Student: The target is a divalent cation tolerance protein from Erythrobacteraceae: MSAMVYCPFPDHEAARRASNTLLDKKLIACANIIGETESIYDWKGERSTDHEVAVLFKTSKERLNDTVGCLAQIHPYDTPAIIGWHCDVISEATGAWIEEVTLGS

The starting binder is a nanobody: EVQLVESGGGLVQPGGSLTLSCAASGFTFSDQVMAWYRQAPGKKRELVAFIAPSGITDYMDSVKGRFTISRDNAKNSVYLQMNSLRAEDTAVYYCAAASSRYSRRSWGQGTLVTVSS

Structure prediction before any mutation:
Amino acid sequence: MSAMVYCPFPDHEAARRASNTLLDKKLIACANIIGETESIYDWKGERSTDHEVAVLFKTSKERLNDTVGCLAQIHPYDTPAIIGWHCDVISEATGAWIEEVTLGS
Amino acid sequence: EVQLVESGGGLVQPGGSLTLSCAASGFTFSDQVMAWYRQAPGKKRELVAFIAPSGITDYMDSVKGRFTISRDNAKNSVYLQMNSLRAEDTAVYYCAAASSRYSRRSWGQGTLVTVSS
Repeated sequence: MSAMVYCPFPDHEAARRASNTLLDKKLIACANIIGETESIYDWKGERSTDHEVAVLFKTSKERLNDTVGCLAQIHPYDTPAIIGWHCDVISEATGAWIEEVTLGS
Repeated sequence: EVQLVESGGGLVQPGGSLTLSCAASGFTFSDQVMAWYRQAPGKKRELVAFIAPSGITDYMDSVKGRFTISRDNAKNSVYLQMNSLRAEDTAVYYCAAASSRYSRRSWGQGTLVTVSS
């Protein structure tokens, strides 16, 4: 079974460093660096806007917990937004590829 | 309450070795990614190494081949074996915990390592 992780980064360099670390450790099969994201949020009663780089990571269900925990350690923010979920449906070839990379099957 | 208690720091000569220990309580240790950080005076705290529940590890470039992170889930402990110590390794070392349930890191009080002749 496969899973996805969403995480924004302060810039492309941070996104690439995190992506390469996770790939080197076989925690993910792929990182899609989507690009610049306008982040709009409320903080202490004030509306704020930031520019970040959004990344989608492809991993296995078995590696999802490790991937989120490792991102929390390597991410440049003190409290990064890291959101993971299980894939309900995935094409057979994609699922096999993710399992082969992350689990060695 | 989460508690992380570092120990094993001290004064050591260049080329020497130390083993740091971190005893953890107040959370499910076995499902957390554990890490060691360090902070030299006047510098930002930096990630030294991490170890995932699966046993997957990584290290900052300057310590690769010299430092080894390990964990003992039965003792709720994480360790950092530091070999071939250099003056630039002088810092306060901190144990940290993070998991998929909570991305916020929890910190210990730190243990001082001084590498000096």

Where do they meet?

Tutor: With each chain numbered sequentially, not by an antibody scheme, the nanobody covers the target's helical stretch from N65 to I74. It also reaches target K25 and L27, and a loop carrying Y77, D78 and P80. All structures and outcomes here are computed, and none is confirmed by experiment.

Student: The starting design is our incumbent. The first trial is D58N in CDR2, where the aspartate packs against target K25 and forms a salt bridge with it. Is it correct to say this variant outperforms the incumbent?

Tutor: No, it is predicted to underperform, and its placement on the target is uncertain. Asparagine has a similar size but no charge, so losing the attraction to lysine is the likely cause.

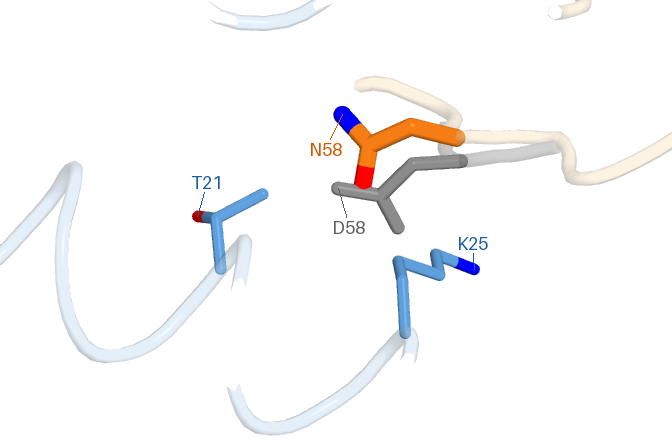
D58N beside target T21 and K25, with the old side chain gray, the new one orange and target residues blue. These views use one predicted model apiece and draw its polar contacts as dashes; some don't hold up in repeat predictions, and the text doesn't count them.

Student: F50 in CDR2 rests against target C70 and I74. Is F50S expected to enhance or reduce affinity?

Tutor: It is expected to reduce it. No reliable pose emerges, but a small, polar serine probably cannot cover this hydrophobic patch as the ring does.

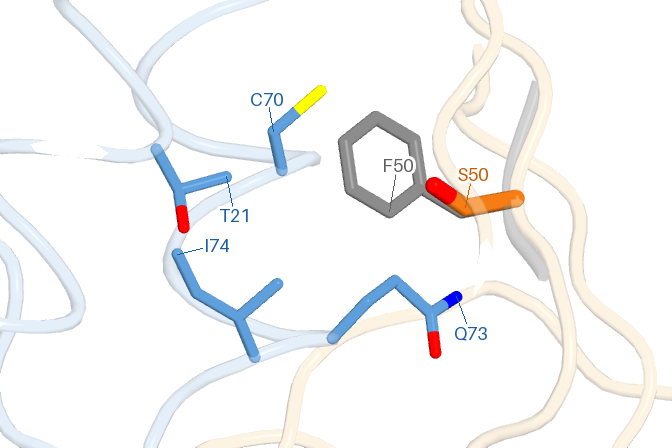
F50S laid onto the earlier design's pose, with target T21, C70, Q73 and I74.

Student: S99 in CDR3 only grazes target V68 and G69. For S99W, which way does binding move?

Tutor: Downward: predicted binding deteriorates, with no dependable arrangement to inspect. Light contact need not mean spare room, and tryptophan may crowd the helix.

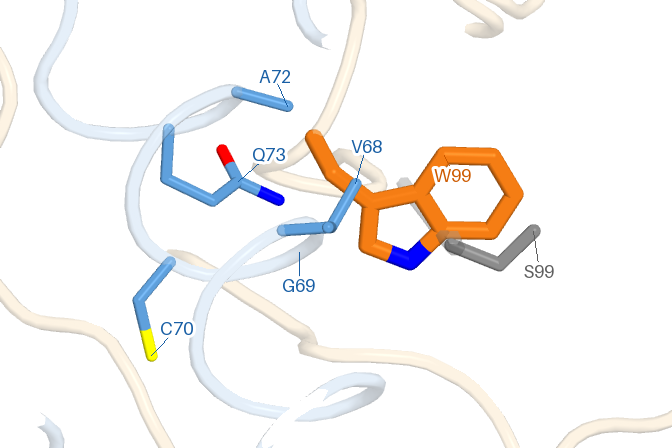
S99W laid onto the earlier design's pose, with target V68, G69 and A72.

Student: V33 in CDR1 lies against target G69, C70 and Q73, and its backbone hydrogen-bonds to Q73. Does V33W reduce the binder's hold?

Tutor: Yes, the modelled hold is reduced, and the pose is unsettled. Target G69 has no side chain, which lets the helix come close, perhaps too close for a bulky indole.

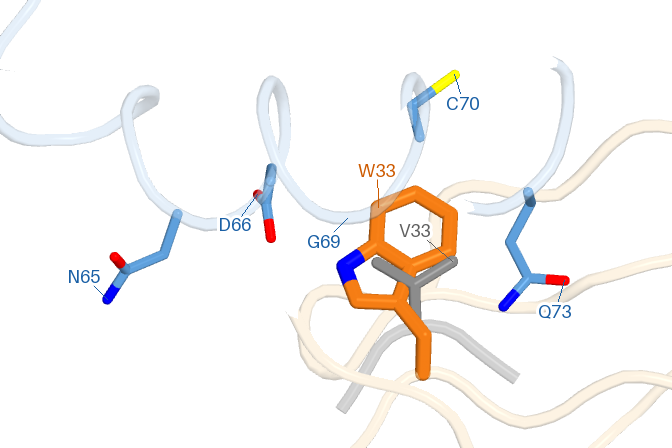
V33W with target G69, C70 and Q73.

Student: S100 in CDR3 hydrogen-bonds to target N65 and touches both N65 and V68. Is S100N better, worse or the same as the incumbent?

Tutor: Worse, by prediction, and its contacts cannot be trusted. The longer amide may fail to reproduce serine's hydrogen bond while offering little to the nonpolar V68.

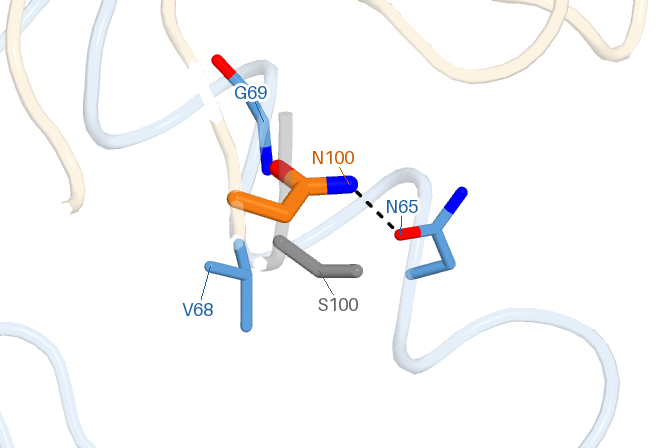
S100N with target N65, V68 and G69.

Student: F50D puts an acid in place of the ring covering target C70 and I74. Is it correct that this outperforms the incumbent?

Tutor: No, it is computed to underperform, without a convincing pose. As with serine, hydrophobic contact is presumably lost, and burying a charge could add to the cost.

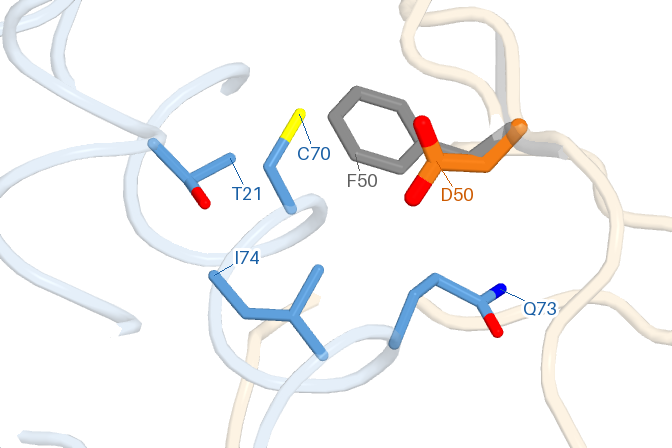
F50D laid onto the earlier design's pose, with target T21, C70, Q73 and I74.

Student: A35 in CDR1 sits against target Q73. Should we expect A35W to enhance or reduce affinity?

Tutor: Expect a reduction. The variant's geometry is uncertain, but in the incumbent that glutamine also meets binder V33, Y37 and R105, which likely leaves little space for tryptophan.

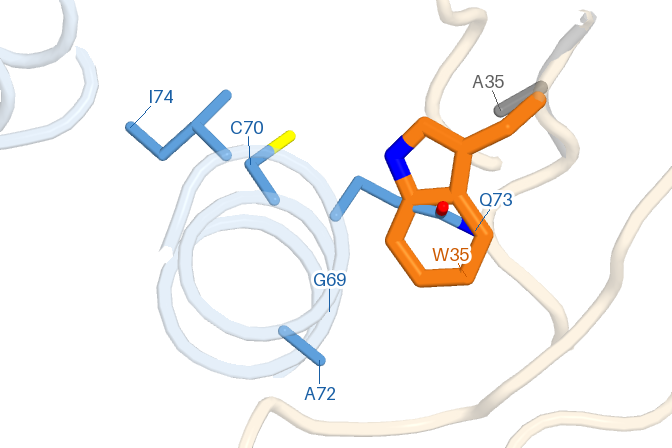
A35W laid onto the earlier design's pose, with target C70, Q73 and I74.

Student: I56 in CDR2 leans on target K25 and L27. What is the direction of any change with I56F?

Tutor: Downward: modelled binding weakens, and no clear placement results. Both side chains are hydrophobic, so the branched aliphatic shape may simply fit better than a flat ring.

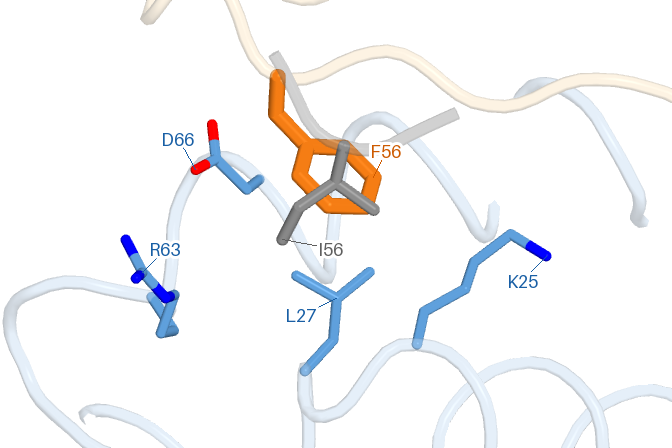
I56F with target K25, L27, R63 and D66.

Student: S100D replaces the serine that meets target N65 and V68. Does it loosen the hold?

Tutor: Yes, the predicted hold is looser, and the pose is doubtful. A carboxylate is costly to strip of water, which could make it a poor neighbor for valine.

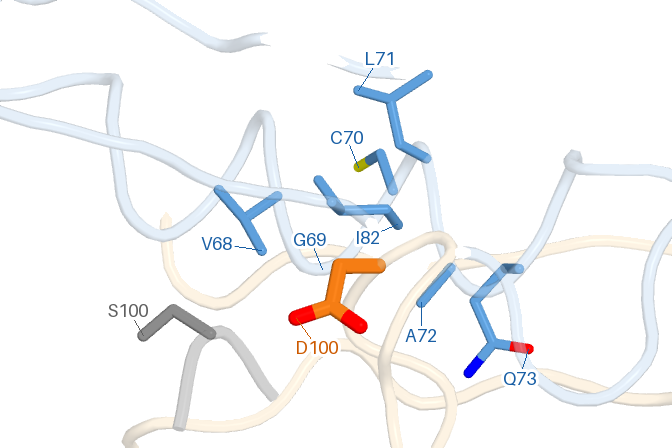
S100D laid onto the earlier design's pose, with target V68, G69 and A72.

Student: A97 in CDR3 just brushes target Q73. Is A97M better, worse or the same?

Tutor: It is predicted to be worse. With no trustworthy structure, I can only suggest that the long methionine disturbs the packing around that glutamine.

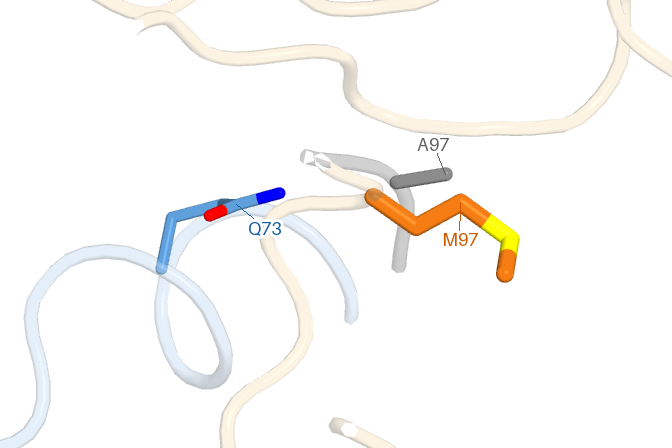
A97M laid onto the earlier design's pose, with target Q73.

Student: A97T is a smaller change at that same light contact with target Q73. Would it be correct to say it outperforms the incumbent?

Tutor: No, it too underperforms in the prediction and lacks a reliable pose. A long nonpolar residue and a short branched one both lose, suggesting that this position needs to stay small.

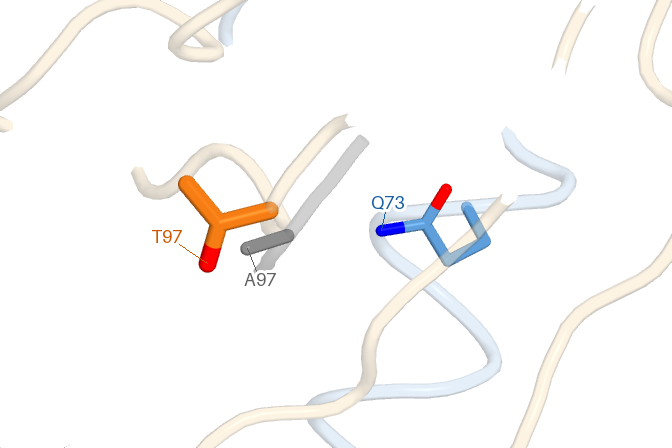
A97T with target Q73.

Student: The incumbent is still the starting design, whose P53 in CDR2 hardly reaches target D66. Is P53T expected to enhance or reduce affinity?

Tutor: It is expected to enhance it greatly, and becomes the incumbent. T53 packs against D66 and hydrogen-bonds to it through both backbone and side chain. Proline has neither a backbone NH nor a hydroxyl, so supplying those donors to the carboxylate probably explains the gain.

Elsewhere, binder V33 trades packing against target Q73 for D66. Binder S100 adds a backbone hydrogen bond to target N65, binder R105 bonds to the backbone of target A72, and binder S103 loses its bond to the backbone of target P80.

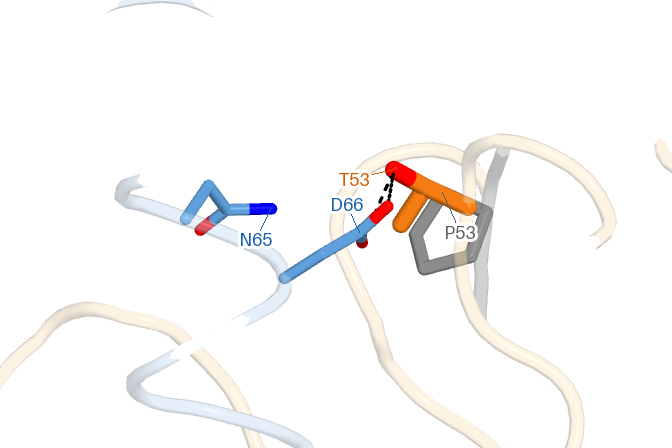
P53T with target N65 and D66.

Student: Next door in CDR2, A52 also contacts target D66. With P53T carried forward, which way does A52L move binding?

Tutor: Sharply downward, as predicted. Leucine keeps D66 and reaches target L27, while binder F50 picks up target Q73. However, binder V33 loses its packing against target C70 and its backbone bond to Q73, and binder D31 loses a backbone bond to target N65. The extra bulk seems to lever CDR1 away from the helix.

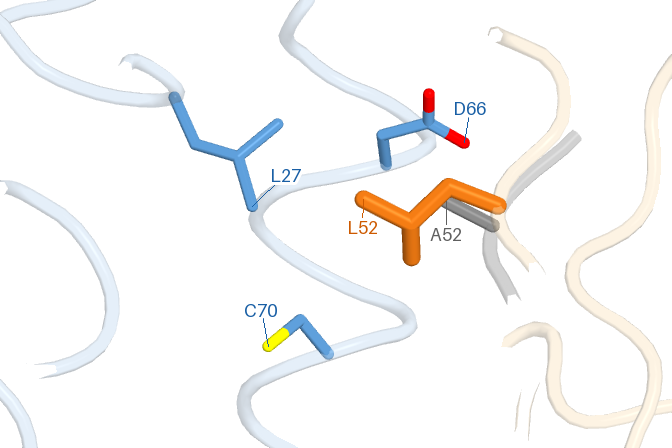
A52L with target L27, D66 and C70.

Student: D58E lengthens the acid that forms the salt bridge with target K25. Does it reduce the hold?

Tutor: Yes, the computed hold is much reduced, with no dependable pose. Together with D58N, this suggests that the position needs both the charge and aspartate's shorter reach.

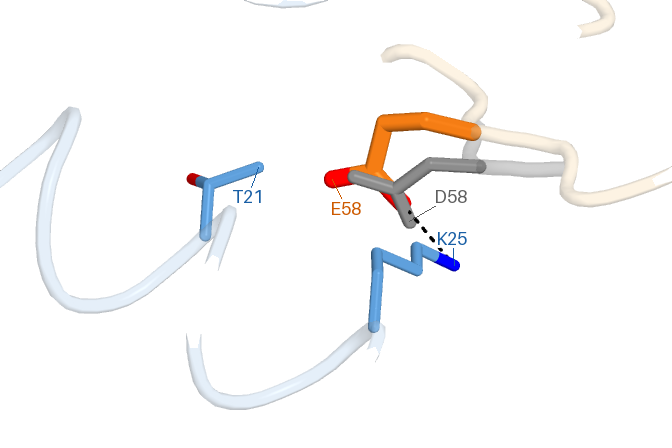
D58E with target T21 and K25.

Student: I56W replaces the isoleucine against target K25 and L27. Is it better, worse or the same as the incumbent?

Tutor: Far worse in the prediction, and how it would sit is unclear. Both aromatic replacements lose, consistent with a surface that suits a compact aliphatic group.

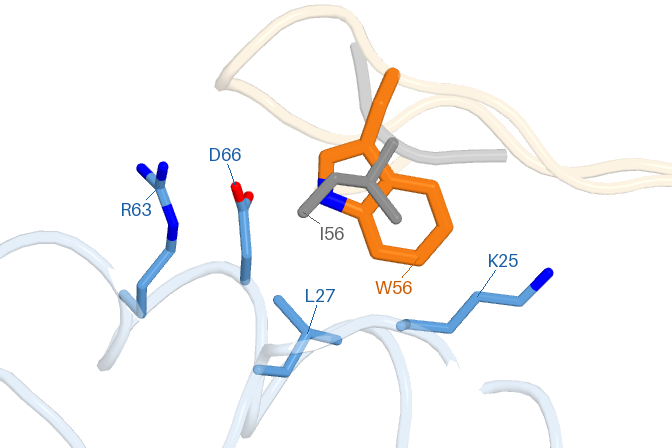
I56W with target K25, L27, R63 and D66.

Student: Binder S100 now bonds to target N65 through backbone and side chain, and still touches N65 and V68. Is it correct that S100F outperforms the incumbent?

Tutor: Correct, it is predicted to outperform it, so P53T/S100F takes over. F100 contacts the same two residues without either hydrogen bond. Broader nonpolar contact with V68 may outweigh that loss, and it is something asparagine and aspartate cannot offer.

Meanwhile, binder V33 switches back from target D66 to Q73, and binder I56 reaches target R63. The bonds from binder D31 to target N65 and from binder R105 to target A72 disappear.

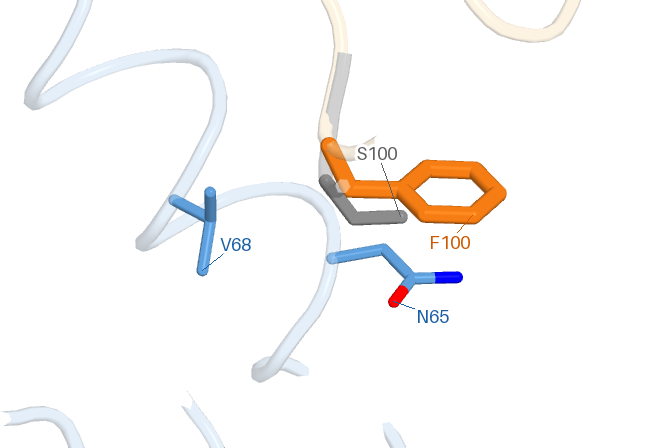
S100F with target N65 and V68.

Student: A52L is tried on this new incumbent, again replacing the alanine against target D66. Is it expected to enhance or reduce affinity here?

Tutor: It is expected to reduce it greatly. Leucine again touches target L27 and D66, and the binder shifts. Binder Y37 and L47 gain packing against target Q73, but binder V33 gives up target C70 and Q73, backbone bond included, for D66. The repeated disruption suggests that alanine's small size lets CDR1 seat properly.

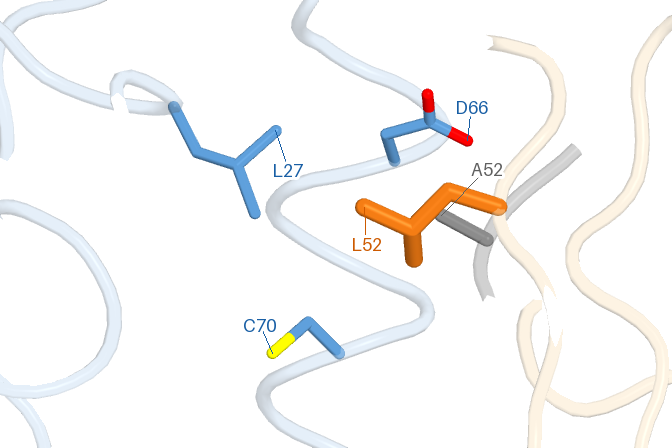
A52L with target L27, D66 and C70.

Student: In the incumbent's model, S103 in CDR3 once more hydrogen-bonds to the backbone of target P80. In which direction does S103T move binding?

Tutor: Upward: predicted binding improves, and the mutation is kept. T103 packs against target A72 and I82 instead of making that bond. Its added methyl group plausibly suits these nonpolar neighbors.

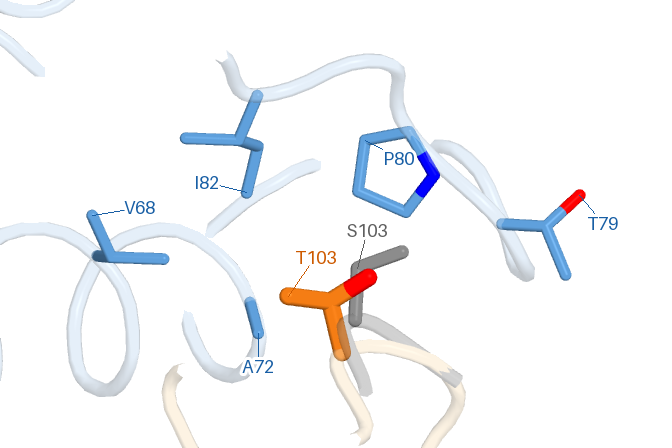
S103T with target A72, P80 and I82.

Student: In P53T/S100F/S103T, binder F50 covers target T21, C70 and I74. Does F50V reduce the hold?

Tutor: Yes, the modelled hold is far weaker. Valine loses those contacts and touches target Q73 instead, and a new backbone bond from binder A96 to Q73 does not compensate. Since serine and aspartate also lose, the ring's reach appears to matter as well as its hydrophobicity.

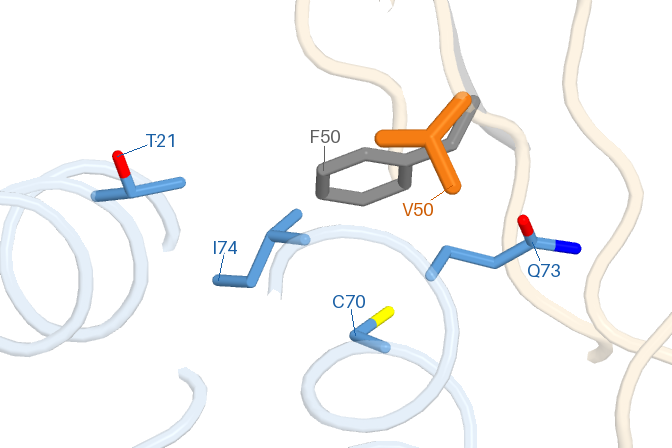
F50V with target T21, C70, Q73 and I74.

Student: Which design ranks best overall?

Tutor: P53T/S100F/S103T, which has a confidently modelled interface and is predicted to bind far better than the start: EVQLVESGGGLVQPGGSLTLSCAASGFTFSDQVMAWYRQAPGKKRELVAFIATSGITDYMDSVKGRFTISRDNAKNSVYLQMNSLRAEDTAVYYCAAASFRYTRRSWGQGTLVTVSS

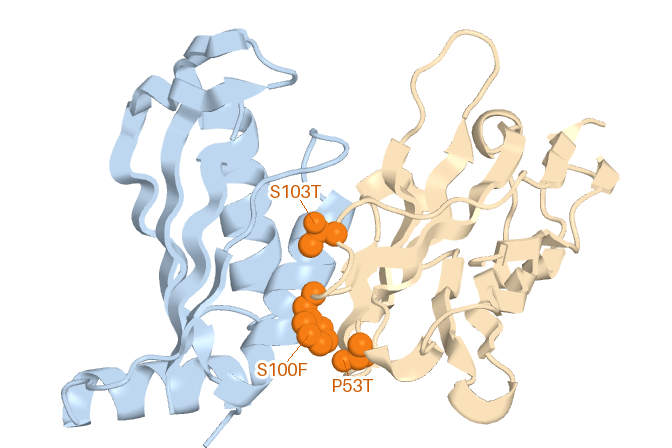
The whole final complex, with the target pale blue, the binder pale orange and the side chains of P53T/S100F/S103T as orange spheres.

Student: What does this target want from a binder?

Tutor: The predictions favor hydrogen-bond donors around target D66, supplied by binder T53 and S54, and a short acid at binder position 58 for target K25, which the backbone of binder T57 also engages. Target Q73 is held by binder Y37 and the backbone of V33, while binder R105 pairs with target D78, although no trial varies Y37 or R105.

They also favor nonpolar groups of a suitable shape: binder F50 over target T21, C70 and I74, binder I56 against target K25 and L27, binder F100 beside target V68, and the methyl-bearing binder T103 against target A72 and I82.

On the binder, they argue against enlarging V33, A35, A52, A97 or S99, placing aromatics at 56, neutralizing or lengthening D58, removing the ring at 50, and putting asparagine or aspartate at 100.